# Tuning a minibinder against a bacterial PIN domain protein

The target is a bacterial PIN domain-containing protein.

Target sequence: MILLDTHVWLWLLHNPSQLSEKARVAISTEEDRDGLLVSAISVWEVSVKASLGKLDIPLPIDEWYQLAKSHSGIIIEPLDPLDAIASSLLPEPFHKDPADRILVAISRRYQIPLVTCDAKILNYPHVETIW

Starting binder sequence: SKEFAEFILEVVEEMEEEGKELTAQALLKRLKEDFMDSPEFIRLLMQVLYLIKQSRKKGLSNEEIFKKVKEFLKEKMQ

Co-folded model of the target and the binder:
């Protein structure tokens, strides 16, 4: 099982040529095994950014989400309160962005890689990443 | 797969022959639900819908959008 960050999830759905070869191989491998984990925090991030005009999606958010969640291999992870707490207790220093901290906390709890191209996460020594 | 790309291409060509405007919502409405449980179909569909959205945002004409979408689907059939 692997965890996708928000951008990797969007590229997988909309524009997979933007994914690194390593990310594509990992996604192709895991979608037929234990699956591709996507956090509810990434759903929130898409919804907020789309409503502010900061992110383009091809459909209204409700219709977009029904398609995005309905393909097999994707597992939507509800926000666990313990992951929310753990996000504030991550070994410092780390980036302050709440979404990034929650994704790292989830990755650490499940002991699964986080697929991300974010340099701040890639340089964080307390999470396993793929890119 | 070839089959999914071929199916979407047929629907797009029908919309073009009918003189329809190619929008993400219009295409989605015309597609059958038979393939909606296939991750391969959903990924292809989402890429096509995104291509339409981005092309309209860039100000491409309806004719240019039809051409661009058909070219994309034909490449997926190779």
């Amino acid at each position: 099982m692997i965890l996708l960050d928000t951008h990797v999830w969007l590229w997988l759905l909309h524009n997979p040529s933007q994914l690194s070869e390593k990310a594509r191989v990992a996604i192709s491998t895991e979608e037929d095994r234990d699956g591709l984990l996507v956090s509810a925090i990434s759903v929130w991030e898409v919804s907020v950014k789309a409503s502010l005009g900061k992110l383009d999606i091809p459909l209204p958010i409700d219709e977009w989400y029904q398609l995005a969640k309905s393909h097999s291999g994707i597992i939507i992870e509800p926000l666990d309160p313990l992951d929310a707490i753990a996000s504030s207790l991550l070994p410092e220093p780390f980036h302050k962005d709440p979404a990034d901290r929650i994704l790292v906390a989830i990755s650490r709890r499940y002991q699964i890689p986080l697929v991300t191209c974010d340099a701040k996460i890639l340089n964080y020594p307390h999470v396993e990443t793929i890119w | 797969s070839k089959e999914f790309a071929e199916f979407i291409l047929e629907v797009v060509e029908e919309m073009e022959e009918e003189g329809k405007e190619l929008t993400a919502q219009a295409l989605l409405k015309r597609l059958k639900e038979d393939f909606m449980d296939s991750p391969e179909f959903i990924r292809l569909l989402m890429q096509v819908l995104y291509l339409i959205k981005q092309s309209r945002k860039k100000g491409l004409s309806n004719e240019e959008i039809f051409k661009k979408v058909k070219e994309f689907l034909k490449e997926k059939m190779q």

All structures and binding changes here are computed predictions, not measurements.

## Round 1

The binder takes two swaps in helix 3: P to T at position 39 and Q to W at position 47. P39 rests against target H71 and S72, and Q47 against target H14 and P16. The pair is predicted to bind far worse.

Both new residues keep those partners, and T39 adds hydrogen bonds to S72, but binder M46 loses target W64. The bulky tryptophan may unseat the helix, though the swaps cannot be separated.

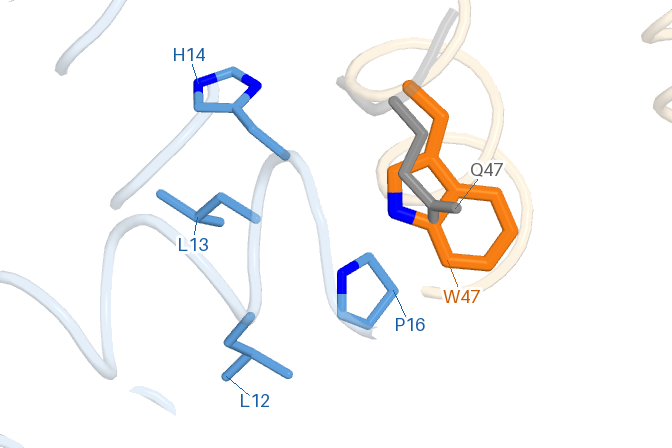
Q to W at position 47, with the old side chain gray, the new one orange, and target L12, L13, H14 and P16 blue. Throughout, dashed lines are the polar contacts of just the one model drawn; the text counts only contacts that most of the models share.

## Round 2

Again from the starting binder come R to K at position 43 and Y to R at position 50. R43 forms a salt bridge with target E31, while Y50 leans on target H14. Predicted affinity decreases sharply.

Neither new side chain can be placed reliably, so the contacts offer no explanation. Losing the aromatic ring beside H14 is one possibility.

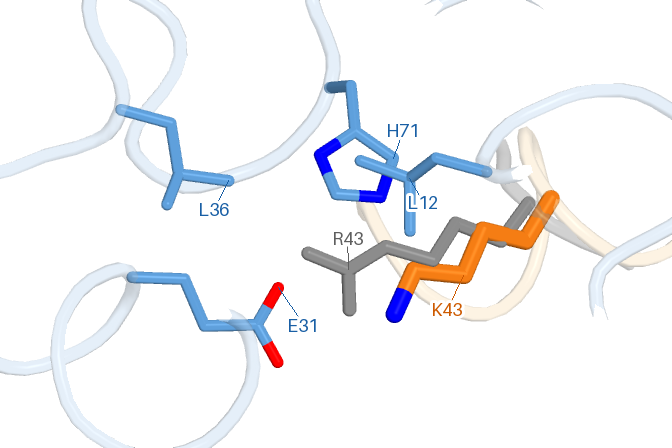
R to K at position 43, near target E31 and H71.

## Round 3

R to K at position 43 now comes with L to Y at position 28, in helix 2. L28 touches target L59 and L67, and R43 pairs with target E31. This design is predicted to bind better and becomes the reference, on which further swaps are built.

Y28 keeps both leucines and reaches target E63, while K43 holds the salt bridge and adds target H71. Either could supply the gain. Since lysine is acceptable here, R50 looks the likelier culprit in round 2.

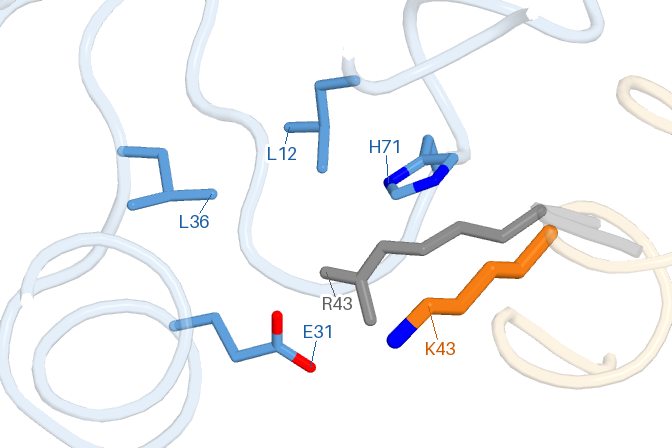
R to K at position 43, with target L12, E31, L36 and H71.

## Round 4

Next are Y to H at position 50 and K to I at position 53. Y50 contacts target H14, and K53 lies along target I57 and P58. Predicted binding is much weaker.

Those contacts persist and I53 adds target D56, but binder K43 loses its bridge to target E31. Both designs lacking Y50 fare badly, which suggests that its large ring matters, although each carries another swap.

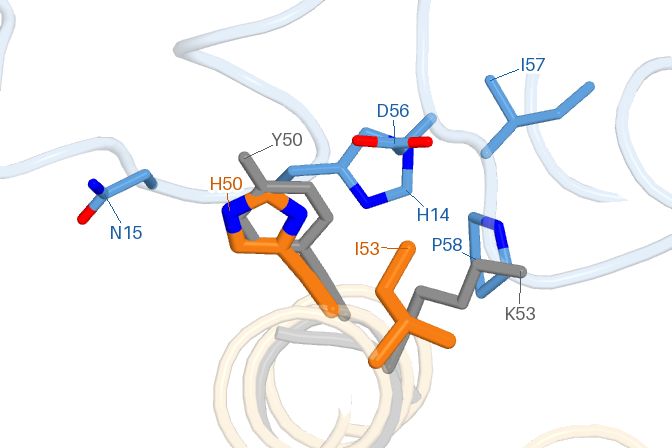
K to I at position 53 and Y to H at position 50, with target H14, D56, I57 and P58.

## Round 5

The swaps are P to S at position 39, beside target S72, and K to Y at position 53, beside target I57 and P58. Predicted affinity is about the same, so the reference stays.

S39 hydrogen-bonds to the S72 backbone, Y53 touches target D56 and P58, and binder Q54 gains a hydrogen bond to D56. These bonds may merely replace ones made with water.

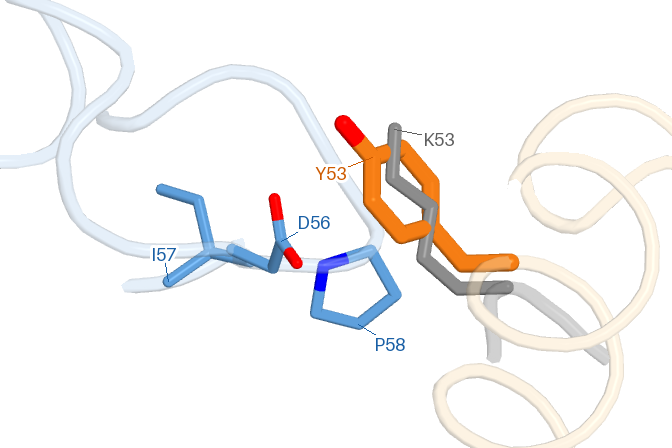
K to Y at position 53, with target D56, I57 and P58.

## Round 6

This round pairs A to V at position 24 with K to R at position 57. A24 sits against target P58, and K57 forms a salt bridge with target D56. The combination is computed to be unfavorable.

Both interactions survive, yet binder Q25 loses target P60 and binder Y28 loses target L67. The branched valine may push helix 2 outward, though the arginine could also contribute.

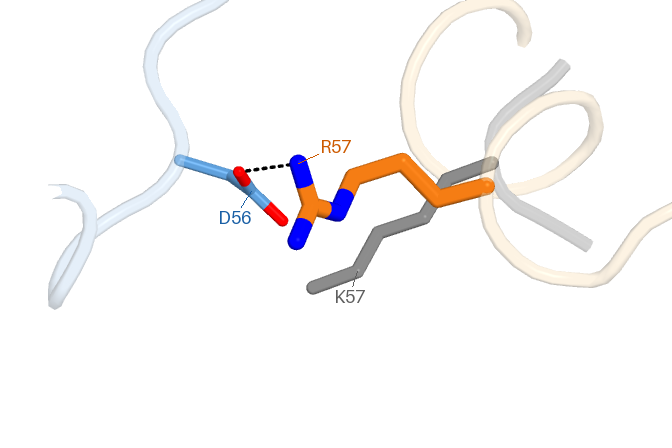
K to R at position 57, beside target D56.

## Round 7

There is one swap, E to K at position 40. E40 hydrogen-bonds to target S72 and lies near target E31. The change is predicted to boost binding and enters the reference.

K40 keeps the hydrogen bond and forms salt bridges with target E31 and D32. The likely reason is electrostatic: a carboxylate repelled by this acidic patch gives way to an amine attracted to it.

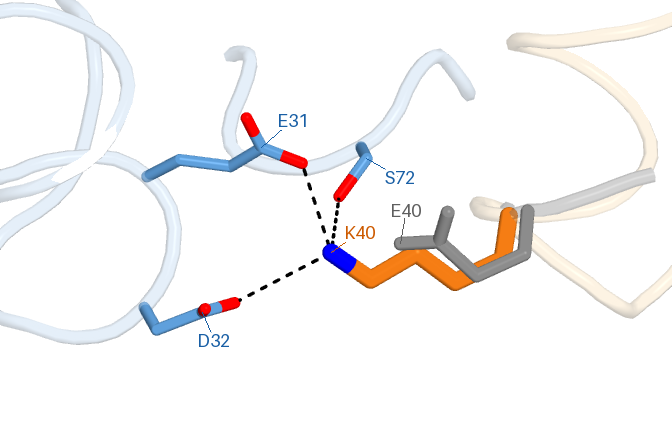
E to K at position 40, with target E31, D32 and S72.

## Round 8

K to R at position 2 accompanies K to H at position 53. K2 has no lasting target partner, and K53 touches target P58. Predicted binding is essentially unchanged, and neither swap is kept.

R2 stays off the interface, while H53 contacts target D56, I57 and P58 and hydrogen-bonds to D56. As in round 5, the site seems to accept a polar ring without profiting from it.

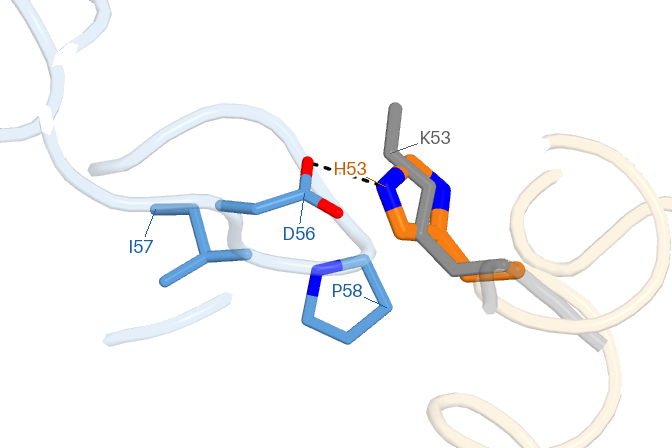
K to H at position 53, with target D56, I57 and P58.

## Round 9

The swap is K to I at position 32, a helix 2 site with no persistent target contact. It is predicted to diminish binding greatly.

I32 does not engage the target either. Elsewhere, binder M36 gains target L67 and binder K43 loses target S72, which hardly explains so large an effect. A β-branched hydrophobic residue here may disturb the binder's own fold.

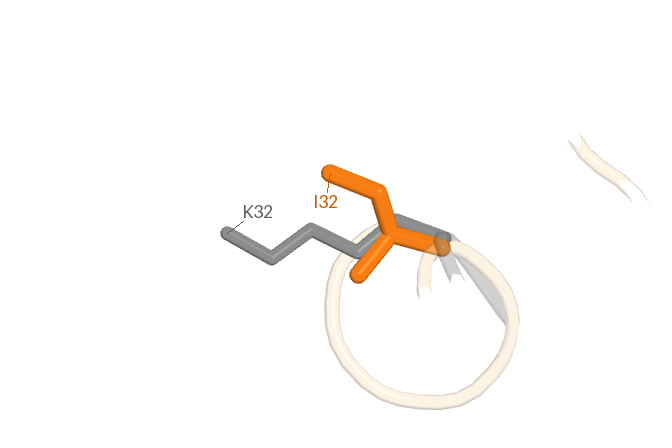
K to I at position 32, with no target residue close enough to draw.

## Round 10

Helix 4 receives I to V at position 65 and V to A at position 69, neither in steady contact with the target. Predicted affinity holds about level, and the reference stands.

The smaller residues also stay clear of the interface, and the fold apparently tolerates the trimming.

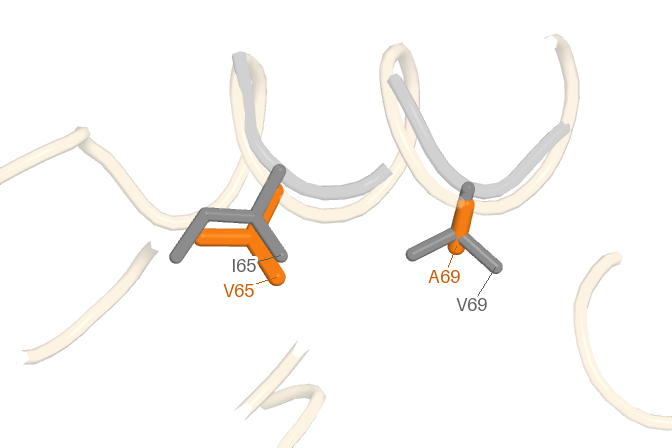
I to V at position 65 and V to A at position 69, with no target residue nearby.

## Round 11

Here the swaps are Y to W at position 28 and P to N at position 39. Y28 covers target L59, E63 and L67, and P39 meets target S72. The design is predicted to bind worse.

W28 keeps the leucines and hydrogen-bonds to E63, and N39 hydrogen-bonds to S72. However, binder K40 loses its bridges to target E31 and D32, a cost that plausibly outweighs the new bonds.

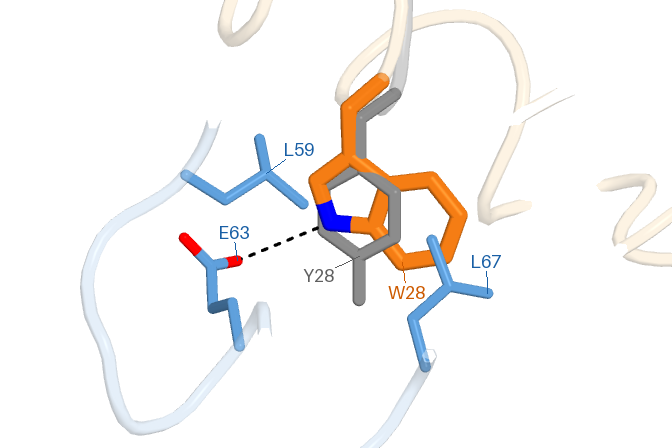
Y to W at position 28, with target L59, E63 and L67.

## Round 12

Two side chains shorten, through Q to N at position 47 and L to V at position 49. Q47 touches target P16, and L49 nestles against target P58 and L59. The result is computed to be strongly unfavorable.

No trustworthy placement emerges for either residue. They may fall short of their partners, but that is conjecture.

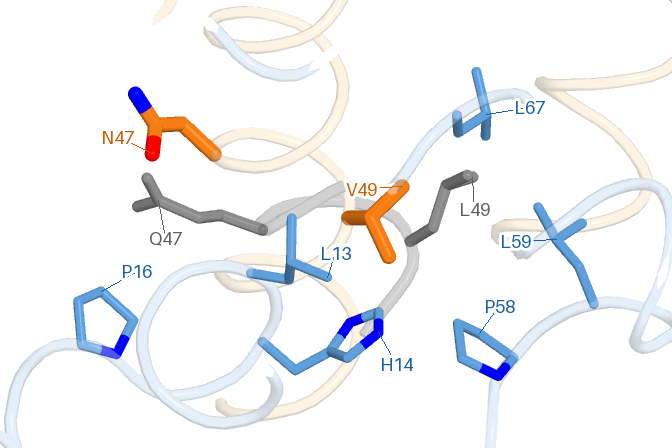
L to V at position 49 and Q to N at position 47, with target H14, P16, P58 and L59.

## Round 13

K to N at position 29 comes with Q to M at position 54. K29 has no regular target contact, and Q54 only grazes target D56. Predicted affinity increases, and both swaps join the reference.

M54 now settles against D56, while N29 remains unengaged. Closer packing by the flexible methionine is the visible candidate, but an indirect effect of N29 cannot be excluded.

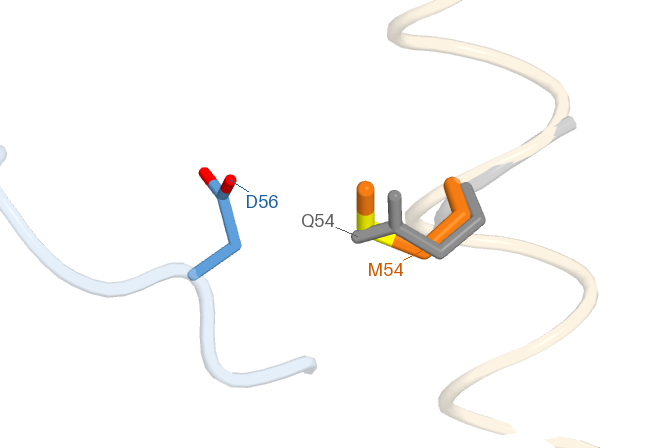
Q to M at position 54, beside target D56.

## Round 14

S to D at position 38 alters a binder loop residue with no stable target partner. The swap is computed to be roughly neutral and is not retained.

D38 finds no partner either, so its charge probably faces solvent.

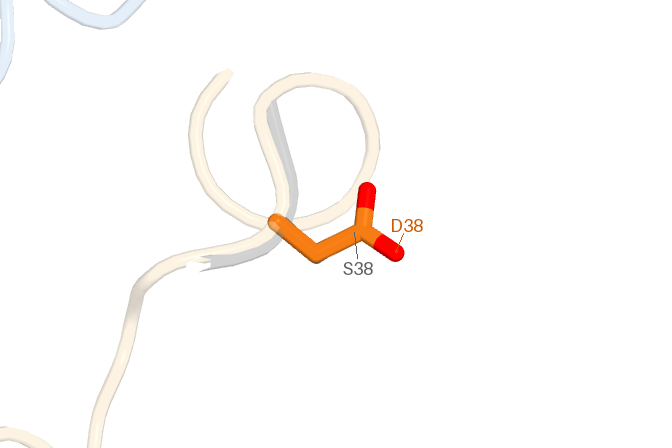
S to D at position 38, with no target residue in range.

## Round 15

The swap is P to Y at position 39. In the reference, P39 fits against target S72, and their backbones share a hydrogen bond. Predicted binding is weaker.

Y39 still touches S72, but the backbone bond disappears, as do binder K40's salt bridges and binder I42's contact with target H71. The large ring probably displaces the start of helix 3, echoing the loss of K40's bridges in round 11.

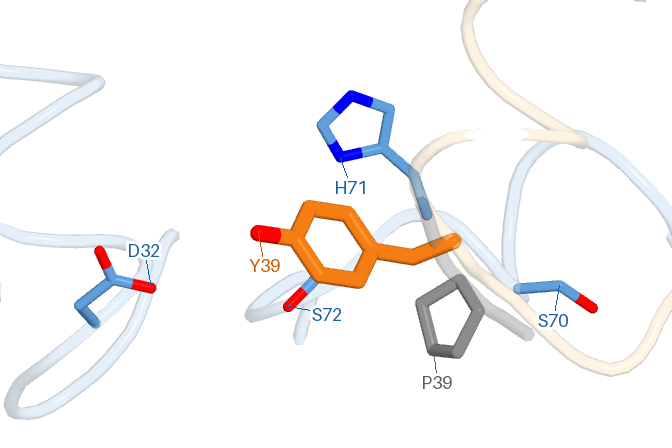
P to Y at position 39, with target D32, S70, H71 and S72.

## Round 16

A binder loop takes E to A at position 33 and F to G at position 35, where neither residue consistently meets the target. Predicted affinity scarcely moves, leaving the reference in place.

The replacements make no steady contact either, suggesting that the interface can do without these side chains.

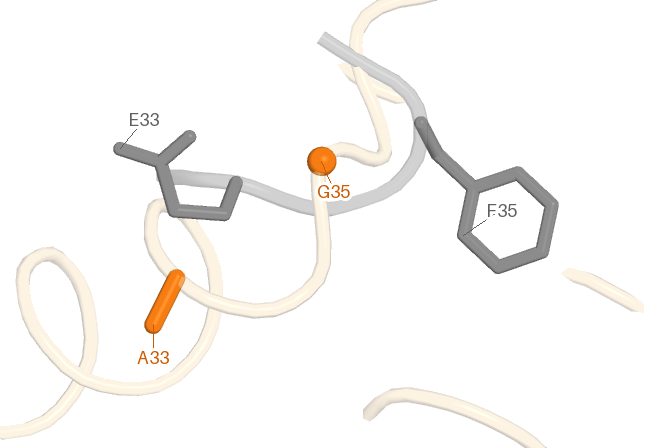
E to A at position 33 and F to G at position 35, with no target residue nearby.

## Round 17

M to L at position 36 changes a binder loop residue that just brushes target L67. The variant is predicted to bind about equally well and is set aside.

Leucine makes the same glancing contact, so either hydrophobic side chain seems to serve.

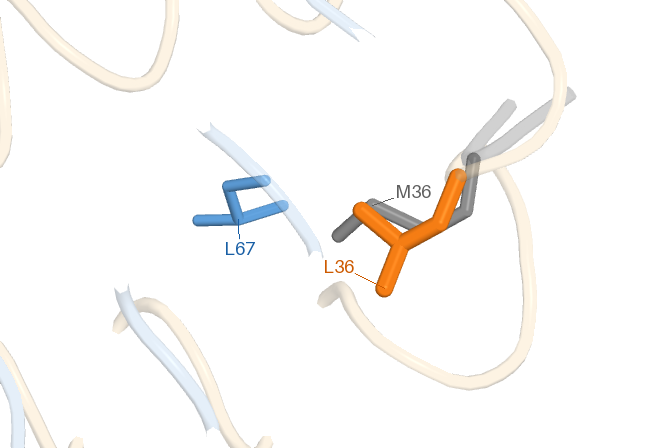
M to L at position 36, near target L67.

## Round 18

I to V at position 8 shortens a helix 1 residue with no sustained target contact. Predicted binding stays much the same, and the reference is unchanged.

V8 also lies outside the interface, and the binder presumably absorbs the loss of one carbon.

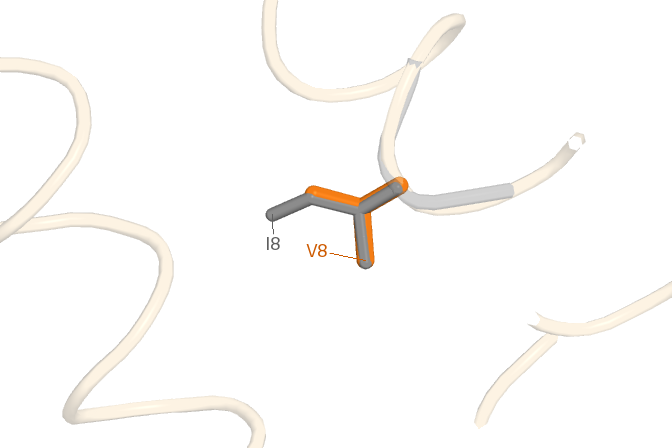
I to V at position 8, with no target residue close enough to show.

## What this target wants

The best design is the round 13 reference, which is predicted to bind far better than the start. It carries Y28, N29, K40, K43 and M54.

Final binder sequence: SKEFAEFILEVVEEMEEEGKELTAQALYNRLKEDFMDSPKFIKLLMQVLYLIKMSRKKGLSNEEIFKKVKEFLKEKMQ

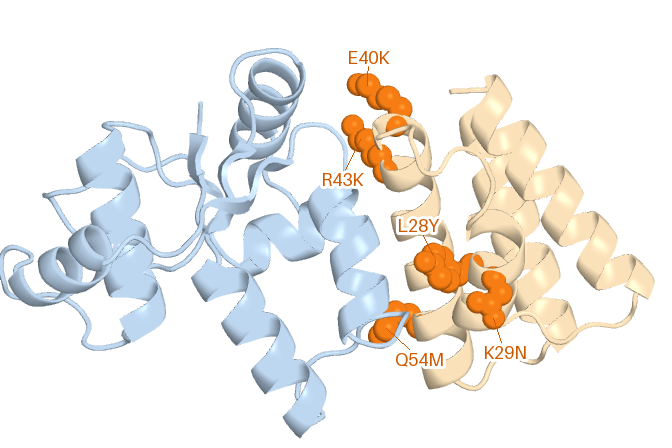
The final complex, with the target pale blue, the binder pale orange, and side chains that differ from the start as orange spheres.

The predictions favor positive charge opposite the target's acidic residues: binder K40 and K43 at the E31 and D32 patch, and binder K57 at D56. The evidence is cleanest at position 40, where the charge is reversed on its own.

They also favor a well-filled hydrophobic center. Binder Y28, I42, M46 and L49 together cover target L13, P58, L59, W64 and L67. Around them, binder A24 meets target P58, Q25 hydrogen-bonds to target E63, Q47 meets target P16, Y50 lies on target H14, and M54 on target D56. Support for these choices comes from contacts or paired swaps, so it is less certain. Binder position 53 appears to accept lysine, histidine or tyrosine.

Binder position 39 is best kept compact, as proline or perhaps serine. The predictions argue against tyrosine there and isoleucine at 32, and more tentatively against replacing Q47 or Y50, shortening L49 or enlarging A24. Extra hydrogen bonds do not appear to pay when they come at the expense of salt bridges or central packing.